# What does a DUF4253 protein want from an antibody?

A lysine reaches out from a target loop to meet the antibody's glutamates and aromatic rings, with a strand phenylalanine close by. The target is a DUF4253 domain-containing protein from Cyanobacteriota, and the binder is an antibody Fv. Every structure and binding effect here is computed, not measured.

Target sequence: MVQRIEEILGNTITEYTPNAIKFQGLSLATLEEIVKDGHTTTSASFNAAPSVGLFIEFGQRCQEKGLIVNFDGVAFTKTDNPDLVVDAITVIGVEDLDFVGEFVKFVWGCDELEINSQKLYAWWD

Starting design: VH: QVQLQQWGAGLLKPSETLSLTCAVYGGKFSPYYWSWIRQPPGKGLEWIGEIKHGVSINYNPSLKSRVTMSVDTSKNQFSLKVSSVTAADTAVYFCAREDWEEDRMDVWGKGTTVTVSS VL: QSVLTQPPSASGTPGQRVSISCSGSSSNIGRNTVWWYQQLPGTAPKLLIFLDDQRPSGVPDRFSGSKSGTSASLAISGLRSEDEADYYCAAWDSSLRALVFGTGTKVTVL

Computed backbone of the complex, before any changes:
Amino acid sequence: MVQRIEEILGNTITEYTPNAIKFQGLSLATLEEIVKDGHTTTSASFNAAPSVGLFIEFGQRCQEKGLIVNFDGVAFTKTDNPDLVVDAITVIGVEDLDFVGEFVKFVWGCDELEINSQKLYAWWD
Amino acid sequence: QVQLQQWGAGLLKPSETLSLTCAVYGGKFSPYYWSWIRQPPGKGLEWIGEIKHGVSINYNPSLKSRVTMSVDTSKNQFSLKVSSVTAADTAVYFCAREDWEEDRMDVWGKGTTVTVSS
Amino acid sequence: QSVLTQPPSASGTPGQRVSISCSGSSSNIGRNTVWWYQQLPGTAPKLLIFLDDQRPSGVPDRFSGSKSGTSASLAISGLRSEDEADYYCAAWDSSLRALVFGTGTKVTVL
Repeated sequence: MVQRIEEILGNTITEYTPNAIKFQGLSLATLEEIVKDGHTTTSASFNAAPSVGLFIEFGQRCQEKGLIVNFDGVAFTKTDNPDLVVDAITVIGVEDLDFVGEFVKFVWGCDELEINSQKLYAWWD
Repeated sequence: QVQLQQWGAGLLKPSETLSLTCAVYGGKFSPYYWSWIRQPPGKGLEWIGEIKHGVSINYNPSLKSRVTMSVDTSKNQFSLKVSSVTAADTAVYFCAREDWEEDRMDVWGKGTTVTVSS
Repeated sequence: QSVLTQPPSASGTPGQRVSISCSGSSSNIGRNTVWWYQQLPGTAPKLLIFLDDQRPSGVPDRFSGSKSGTSASLAISGLRSEDEADYYCAAWDSSLRALVFGTGTKVTVL
């Protein structure tokens, strides 16, 4: 099971710790696969971050608008079936100020927020 | 400095439900795993279970059918219930914090003695 | 049938070195890190070693840990009377999905 999650995460893995695998830049499609494979649930959340399900819903909205979305997070490996959660979101290609407003509302209360011409980014500690 | 304060009923009759609470002071609640460990008189340590809010709950398989852990994030508290107690549940019960990033469990409560009478 | 087995006792005189073994399996010590705890009578366990061989701040360097295969060891050098206590190893067991404590070792300073 841990080996399976490593295969799914692939090149997005950024760090191994004794109890977790950290990743960055995970696609919406791969996050949806991880839920279907049972490595997380839609209600799972990292600290104060939105649940995996809420990230997927917002990601699907990004995709409908032709935007690029990816996720950072942690897979806890204490069990053979790791518990995966999302702690950051990046959105690229936003030109619509109304969507910037939607993003800010979605990520309200994050610990780091970046809004510029290259990306929208939020992270929870 | 993080401190754990624990409390609950210390004297129970057989078949009652043990209920203990641990409060976290001087630190964050959500980043950590929170554990219960017990020690029968003159015996070794037995891990009961752990909880990380929003992530998972794990229970000792030998106790799983009788154990429930829960959190109250508004109060920075986590709790243990053990149903259908017997004399075998007589022990000192400790709560503890586990830092999953550093892989260490170094903050412990002082213990609560629970005695199951006849 | 304990998962992590320690000798029930160990002893030494002041200044000597005492070693405590912890014998486990591939599902616990063989794939997961080892913790060591000191427990004085009537108190909560105190962490001495984590990540097999690391000491928390405030733990004297005369306490050292090591691991080989499915076994771990705690060594106490320069034994002192205040080291008289119970000592427990601990490790996550991936098959049981549980934290397991060793059987415990009572160290006596003669």

HC and LC mark the binder's heavy and light chains, each numbered sequentially. Every trial edits the best design so far and is compared with it, and an edit is carried forward only where stated.

## HC S56R

HC Ser56, in CDR-H2, hydrogen-bonds to target Asp83. What does arginine do here?

It is predicted to weaken binding greatly, and no reliable complex emerges. Although its charge complements aspartate, it may be too long for the space.

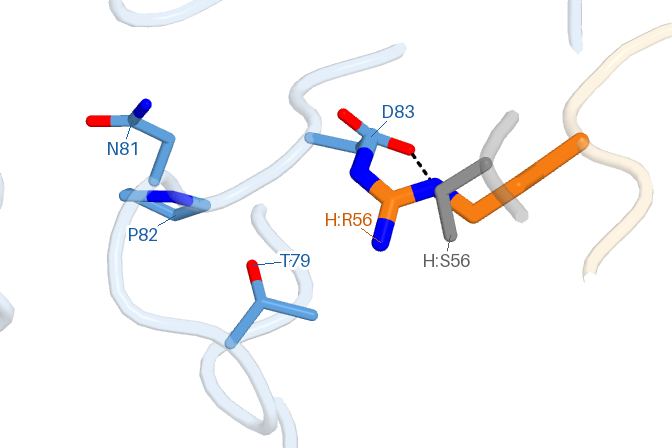
HC S56R near target Thr79, Asn81, Pro82 and Asp83, with the old side chain gray, the new one orange and target residues blue. Each close-up shows one of several predicted models, with close polar atoms joined by dashes; some don't hold up in repeat predictions, and the text doesn't count them.

## HC E101K

HC Glu101, in CDR-H3, forms a salt bridge with target Lys22. What if it becomes lysine?

Computed binding goes down sharply, leaving the docking uncertain. The edit probably turns attraction into repulsion.

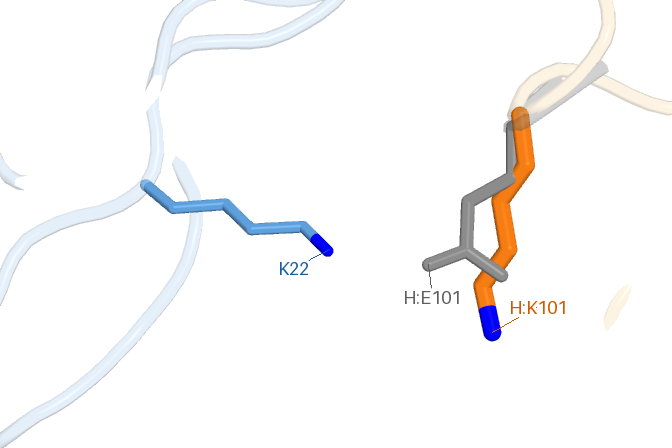
HC E101K beside target Lys22.

## LC S94T

LC Ser94, in CDR-L3, only grazes target Asp80. How does threonine compare?

The edit is predicted to be neutral, so serine stays. Threonine rests against target Thr79, but this peripheral contact seems to add little.

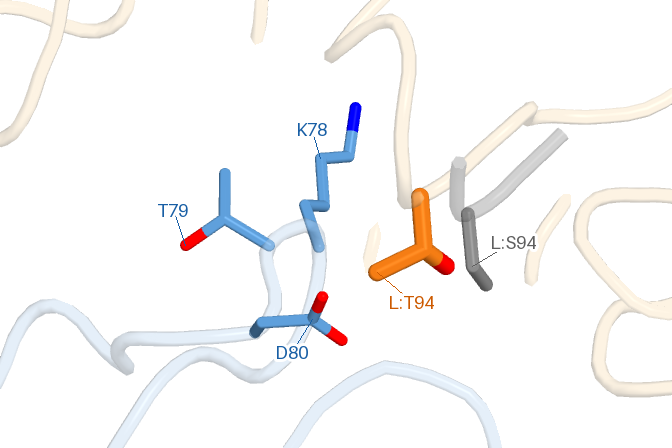
LC S94T with target Lys78, Thr79 and Asp80.

## HC G54F

HC Gly54, in CDR-H2, shares a backbone-to-backbone hydrogen bond with target Ser45. What happens with phenylalanine?

It is disfavored by the calculation, and its contacts are unclear. Glycine may permit a close backbone approach that a bulky side chain obstructs.

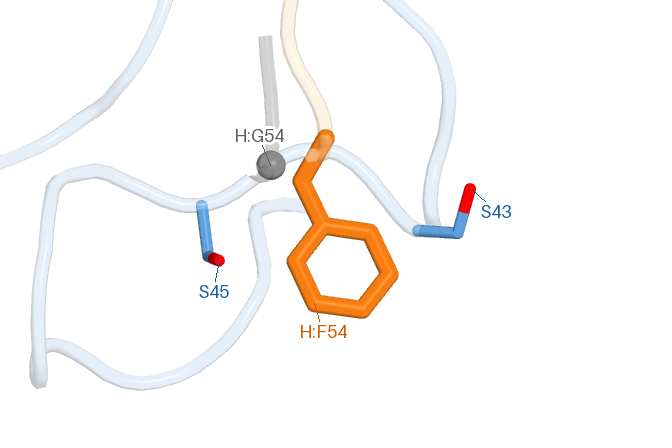
HC G54F near target Ser43 and Ser45.

## HC W100I

HC Trp100, in CDR-H3, lies across target Ala20, Lys22, Val74 and Phe76, while its backbone hydrogen-bonds to target Asn19. How does isoleucine fare?

The variant is expected to be a much weaker binder and cannot be placed reliably. Isoleucine is hydrophobic, but probably too small to cover these strands.

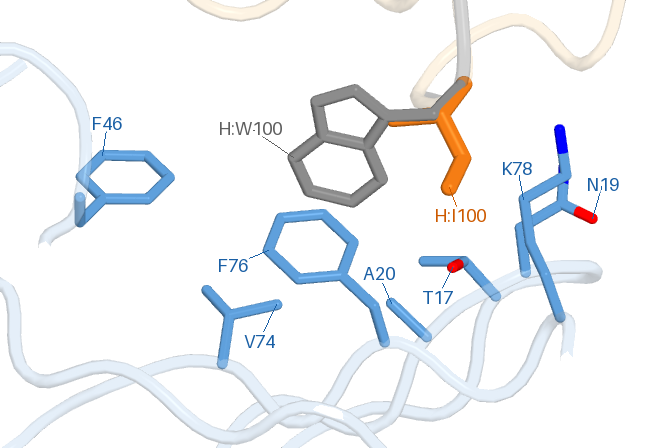
HC W100I laid onto the earlier design's pose, with target Asn19, Ala20, Val74 and Phe76.

## HC Y33L

HC Tyr33, in CDR-H1, leans against target Lys78. What does leucine change?

Computed binding goes down steeply, with no dependable geometry to inspect. A flat ring likely supports the lysine's long side chain better than branched leucine can.

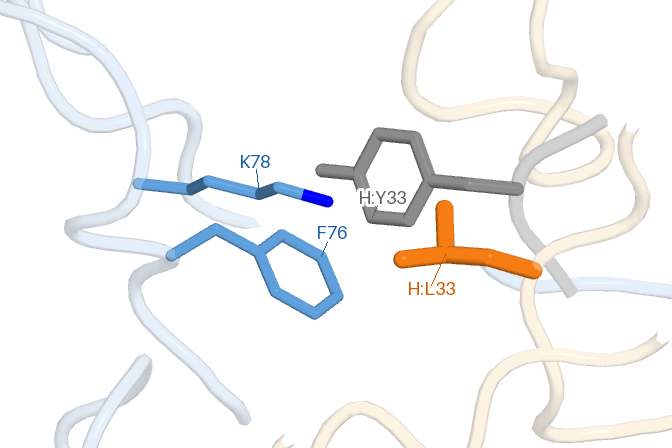
HC Y33L beside target Phe76 and Lys78.

## HC W100F

What if HC Trp100, over target Ala20, Lys22, Val74 and Phe76, becomes phenylalanine?

This is strongly disfavored by the calculation, and the complex is poorly defined. An aromatic ring alone appears insufficient, which suggests that tryptophan's breadth or shape matters.

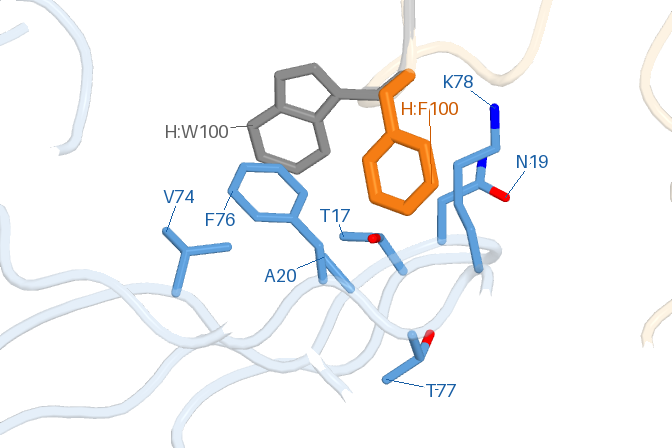
HC W100F laid onto the earlier design's pose, with target Ala20, Val74 and Phe76.

## HC D103G

HC Asp103, in CDR-H3, touches target Pro18 and hydrogen-bonds to target Asn19. What is the effect of glycine?

It is predicted to be deleterious. The variant's placement is uncertain, but glycine has no side chain to offer the target loop and may also loosen CDR-H3.

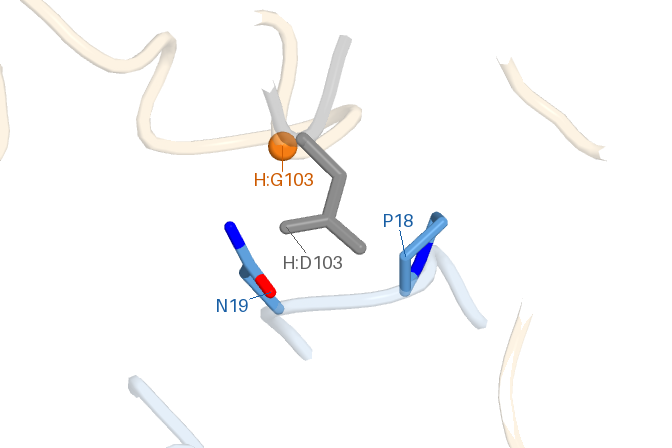
HC D103G near target Pro18 and Asn19.

## HC W100R

How does arginine compare with HC Trp100 against target Ala20, Lys22, Val74 and Phe76?

It is predicted to weaken binding severely, and no trustworthy arrangement results. Like isoleucine and phenylalanine, it lacks the broad indole ring, and its charge probably suits neither the nonpolar patch nor target Lys22.

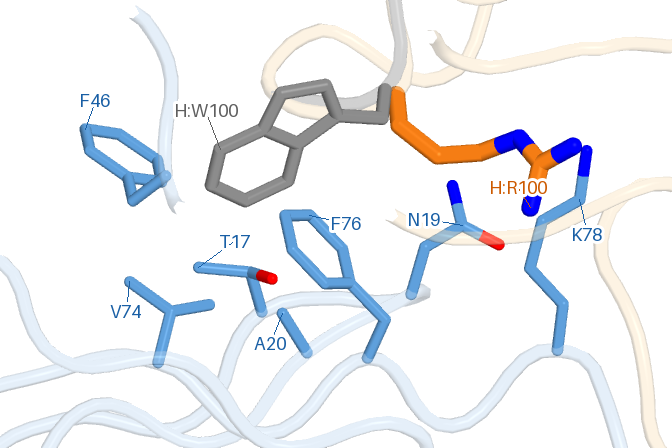
HC W100R laid onto the earlier design's pose, with target Ala20, Phe46, Val74 and Phe76.

## HC V55E

HC Val55, in CDR-H2, sits against target Phe76 and Asp83. What does glutamate do there?

Computed binding goes down a long way, and the new contacts cannot be assigned. A carboxylate is likely unwelcome between a hydrophobic ring and another acid.

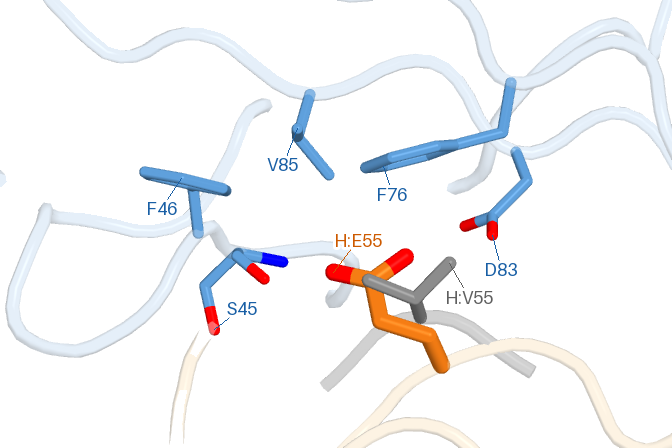
HC V55E with target Phe46, Phe76, Asp83 and Val85.

## LC L51F

LC Leu51, in CDR-L2, lightly brushes target Pro18. What if it becomes phenylalanine?

The variant is expected to be a weaker binder, with no settled orientation. The faint original contact does not explain this result.

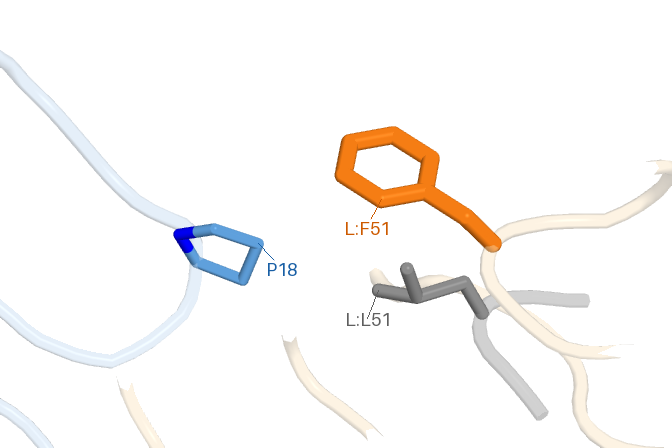
LC L51F beside target Pro18.

## LC W92D

LC Trp92, in CDR-L3, flanks target Lys78 and hydrogen-bonds to its backbone. How does aspartate fare?

It is predicted to be highly deleterious, and the binding mode is unresolved. Any charge attraction apparently cannot replace the ring's packing and hydrogen bond, perhaps because HC Glu50 and HC Glu98 already pair with this lysine.

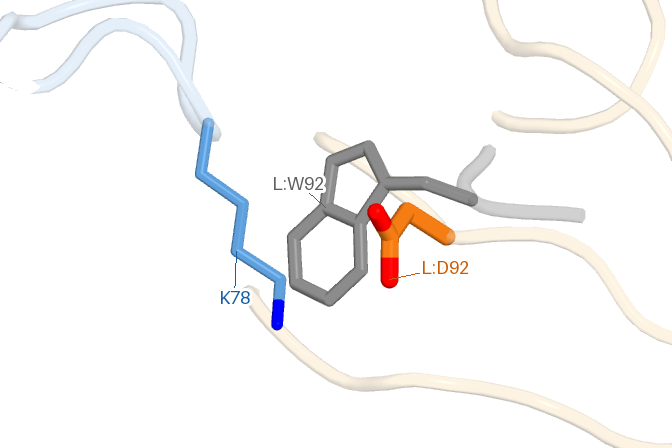
LC W92D beside target Lys78.

## HC K52L

HC Lys52, in CDR-H2, hydrogen-bonds to target Asn47 and touches target Phe76. What happens with leucine?

The edit is favored by the calculation and is carried forward. Leucine gives up the hydrogen bond but stays against target Phe76. HC Pro31 and HC Trp100 now meet target Phe46, while the HC Trp100 backbone loses its bond to target Asn19. An uncharged side chain probably lets the binder settle more snugly around the phenylalanines.

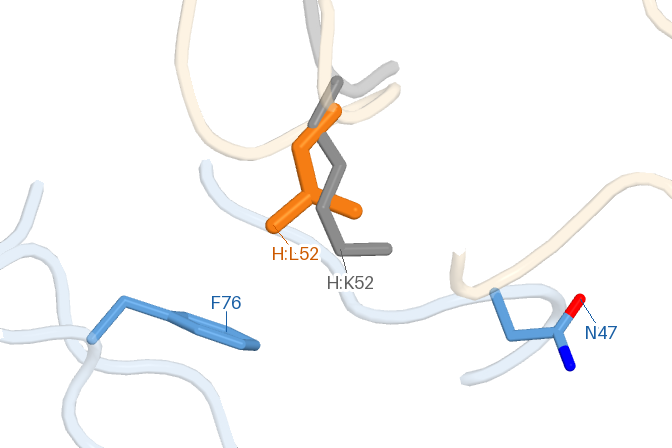
HC K52L with target Asn47 and Phe76.

## HC P31G

HC Pro31, in CDR-H1, now rests on target Phe46. What does glycine change?

Computed binding goes up, making HC P31G/K52L the best design so far. The proline contact gives way to a hydrogen bond from the glycine backbone to target Asn47. Replacing proline frees a backbone NH and relaxes the loop, either of which could enable that bond.

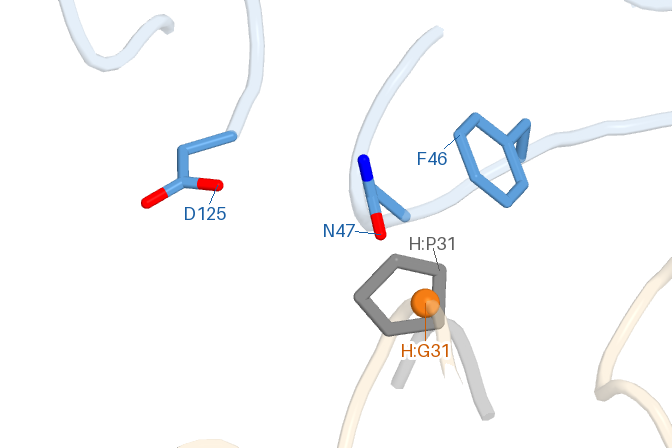
HC P31G near target Phe46, Asn47 and Asp125.

## LC R97I

LC Arg97, in CDR-L3, lies against target Thr79. How does isoleucine compare?

It is predicted to strengthen binding and is kept. Isoleucine still touches target Thr79, although hydrogen bonds from HC Ser30 to target Asn47 and from HC Asp103 to target Asn19 disappear. A compact nonpolar side chain may make this contact at less cost, but the contacts alone do not explain the gain.

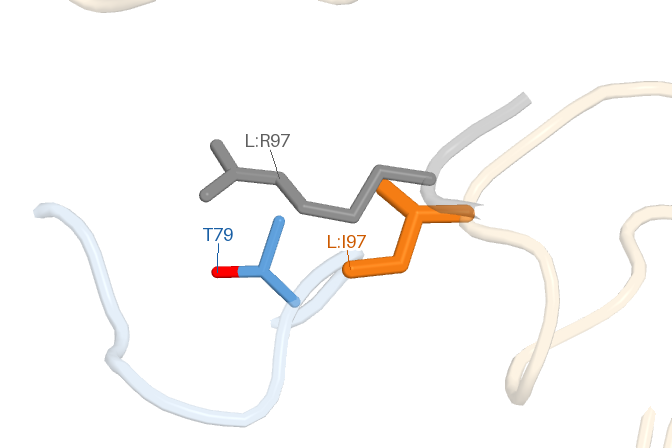
LC R97I beside target Thr79.

## HC L52I

HC Leu52 now contacts target Phe46 and Phe76. What is the effect of its isomer, isoleucine?

Computed binding is about unchanged, and leucine stays. Isoleucine touches target Phe76 but not Phe46, while HC Tyr33 gains contact with target Phe76. These shifts may roughly cancel.

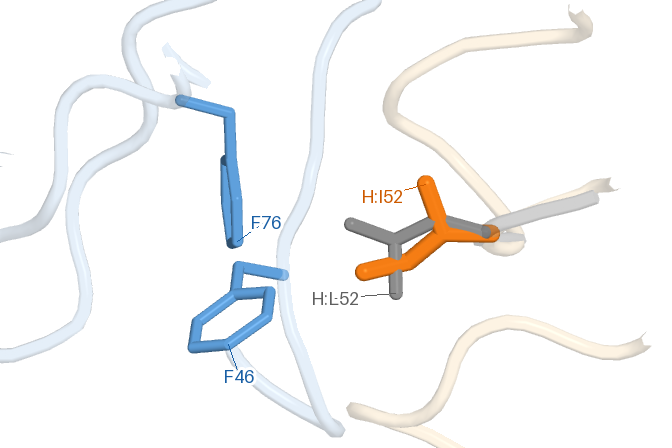
HC L52I with target Phe46 and Phe76.

## HC V55E in the edited background

HC Val55 still touches target Phe76 and Asp83. What does glutamate do with HC P31G/K52L and LC R97I in place?

It is again strongly disfavored by the calculation, so valine stays. Glutamate leaves those partners and merely skims target Thr41, Ser43 and Ala44. HC Asp103 regains its hydrogen bond to target Asn19, but those from HC Lys28 to target Asn47 and HC Gly54 to target Ser45 are lost, as is HC Leu52's contact with target Phe46. The charge seems to push CDR-H2 out of position.

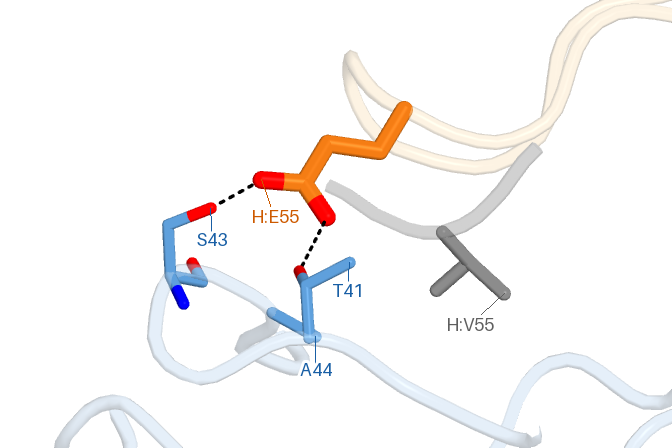
HC V55E with the old binder laid onto the new pose, near target Thr41, Ser43 and Ala44.

## What do the predictions favor?

The best design overall combines HC P31G/K52L with LC R97I. It is expected to be a much stronger binder than the start, and its interface is modelled with confidence.

Final design: VH: QVQLQQWGAGLLKPSETLSLTCAVYGGKFSGYYWSWIRQPPGKGLEWIGEILHGVSINYNPSLKSRVTMSVDTSKNQFSLKVSSVTAADTAVYFCAREDWEEDRMDVWGKGTTVTVSS VL: QSVLTQPPSASGTPGQRVSISCSGSSSNIGRNTVWWYQQLPGTAPKLLIFLDDQRPSGVPDRFSGSKSGTSASLAISGLRSEDEADYYCAAWDSSLIALVFGTGTKVTVL

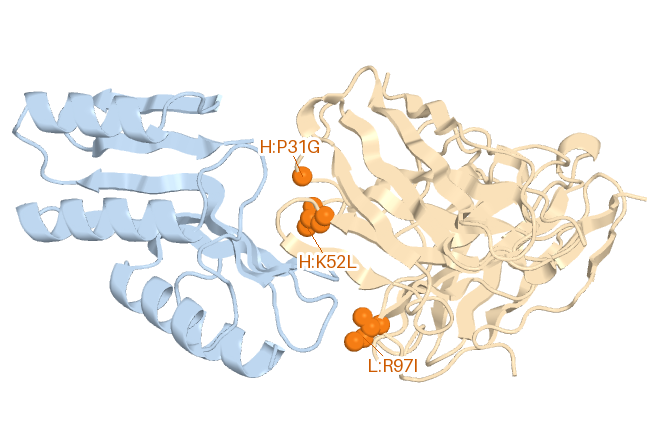
The whole final complex, with the target pale blue, the binder pale orange and side chains that differ from the start as orange spheres.

The predictions favor nonpolar cover for target Phe46 and Phe76: tryptophan at HC 100, valine at HC 55, and leucine or isoleucine at HC 52. Target Lys78 is best served by the rings of HC Tyr33 and LC Trp92, alongside salt bridges from HC Glu50 and HC Glu98, which no trial tests. Target Lys22 pairs with an acid at HC 101, and target Asp125 with the untested HC Lys28.

Around this core, glycines at HC 31 and HC 54 allow backbone hydrogen bonds to target Asn47 and Ser45. HC Asp103 and LC Leu51 suit target Pro18, and isoleucine at LC 97 is preferred to arginine against target Thr79.

The predictions argue against shrinking the central aromatics, placing like charges beside target Lys22 or Asp83, stripping the side chain from HC 103, or adding bulk at HC 54, HC 56 or LC 51. An opposite charge nearby does not appear to make up for a poor fit.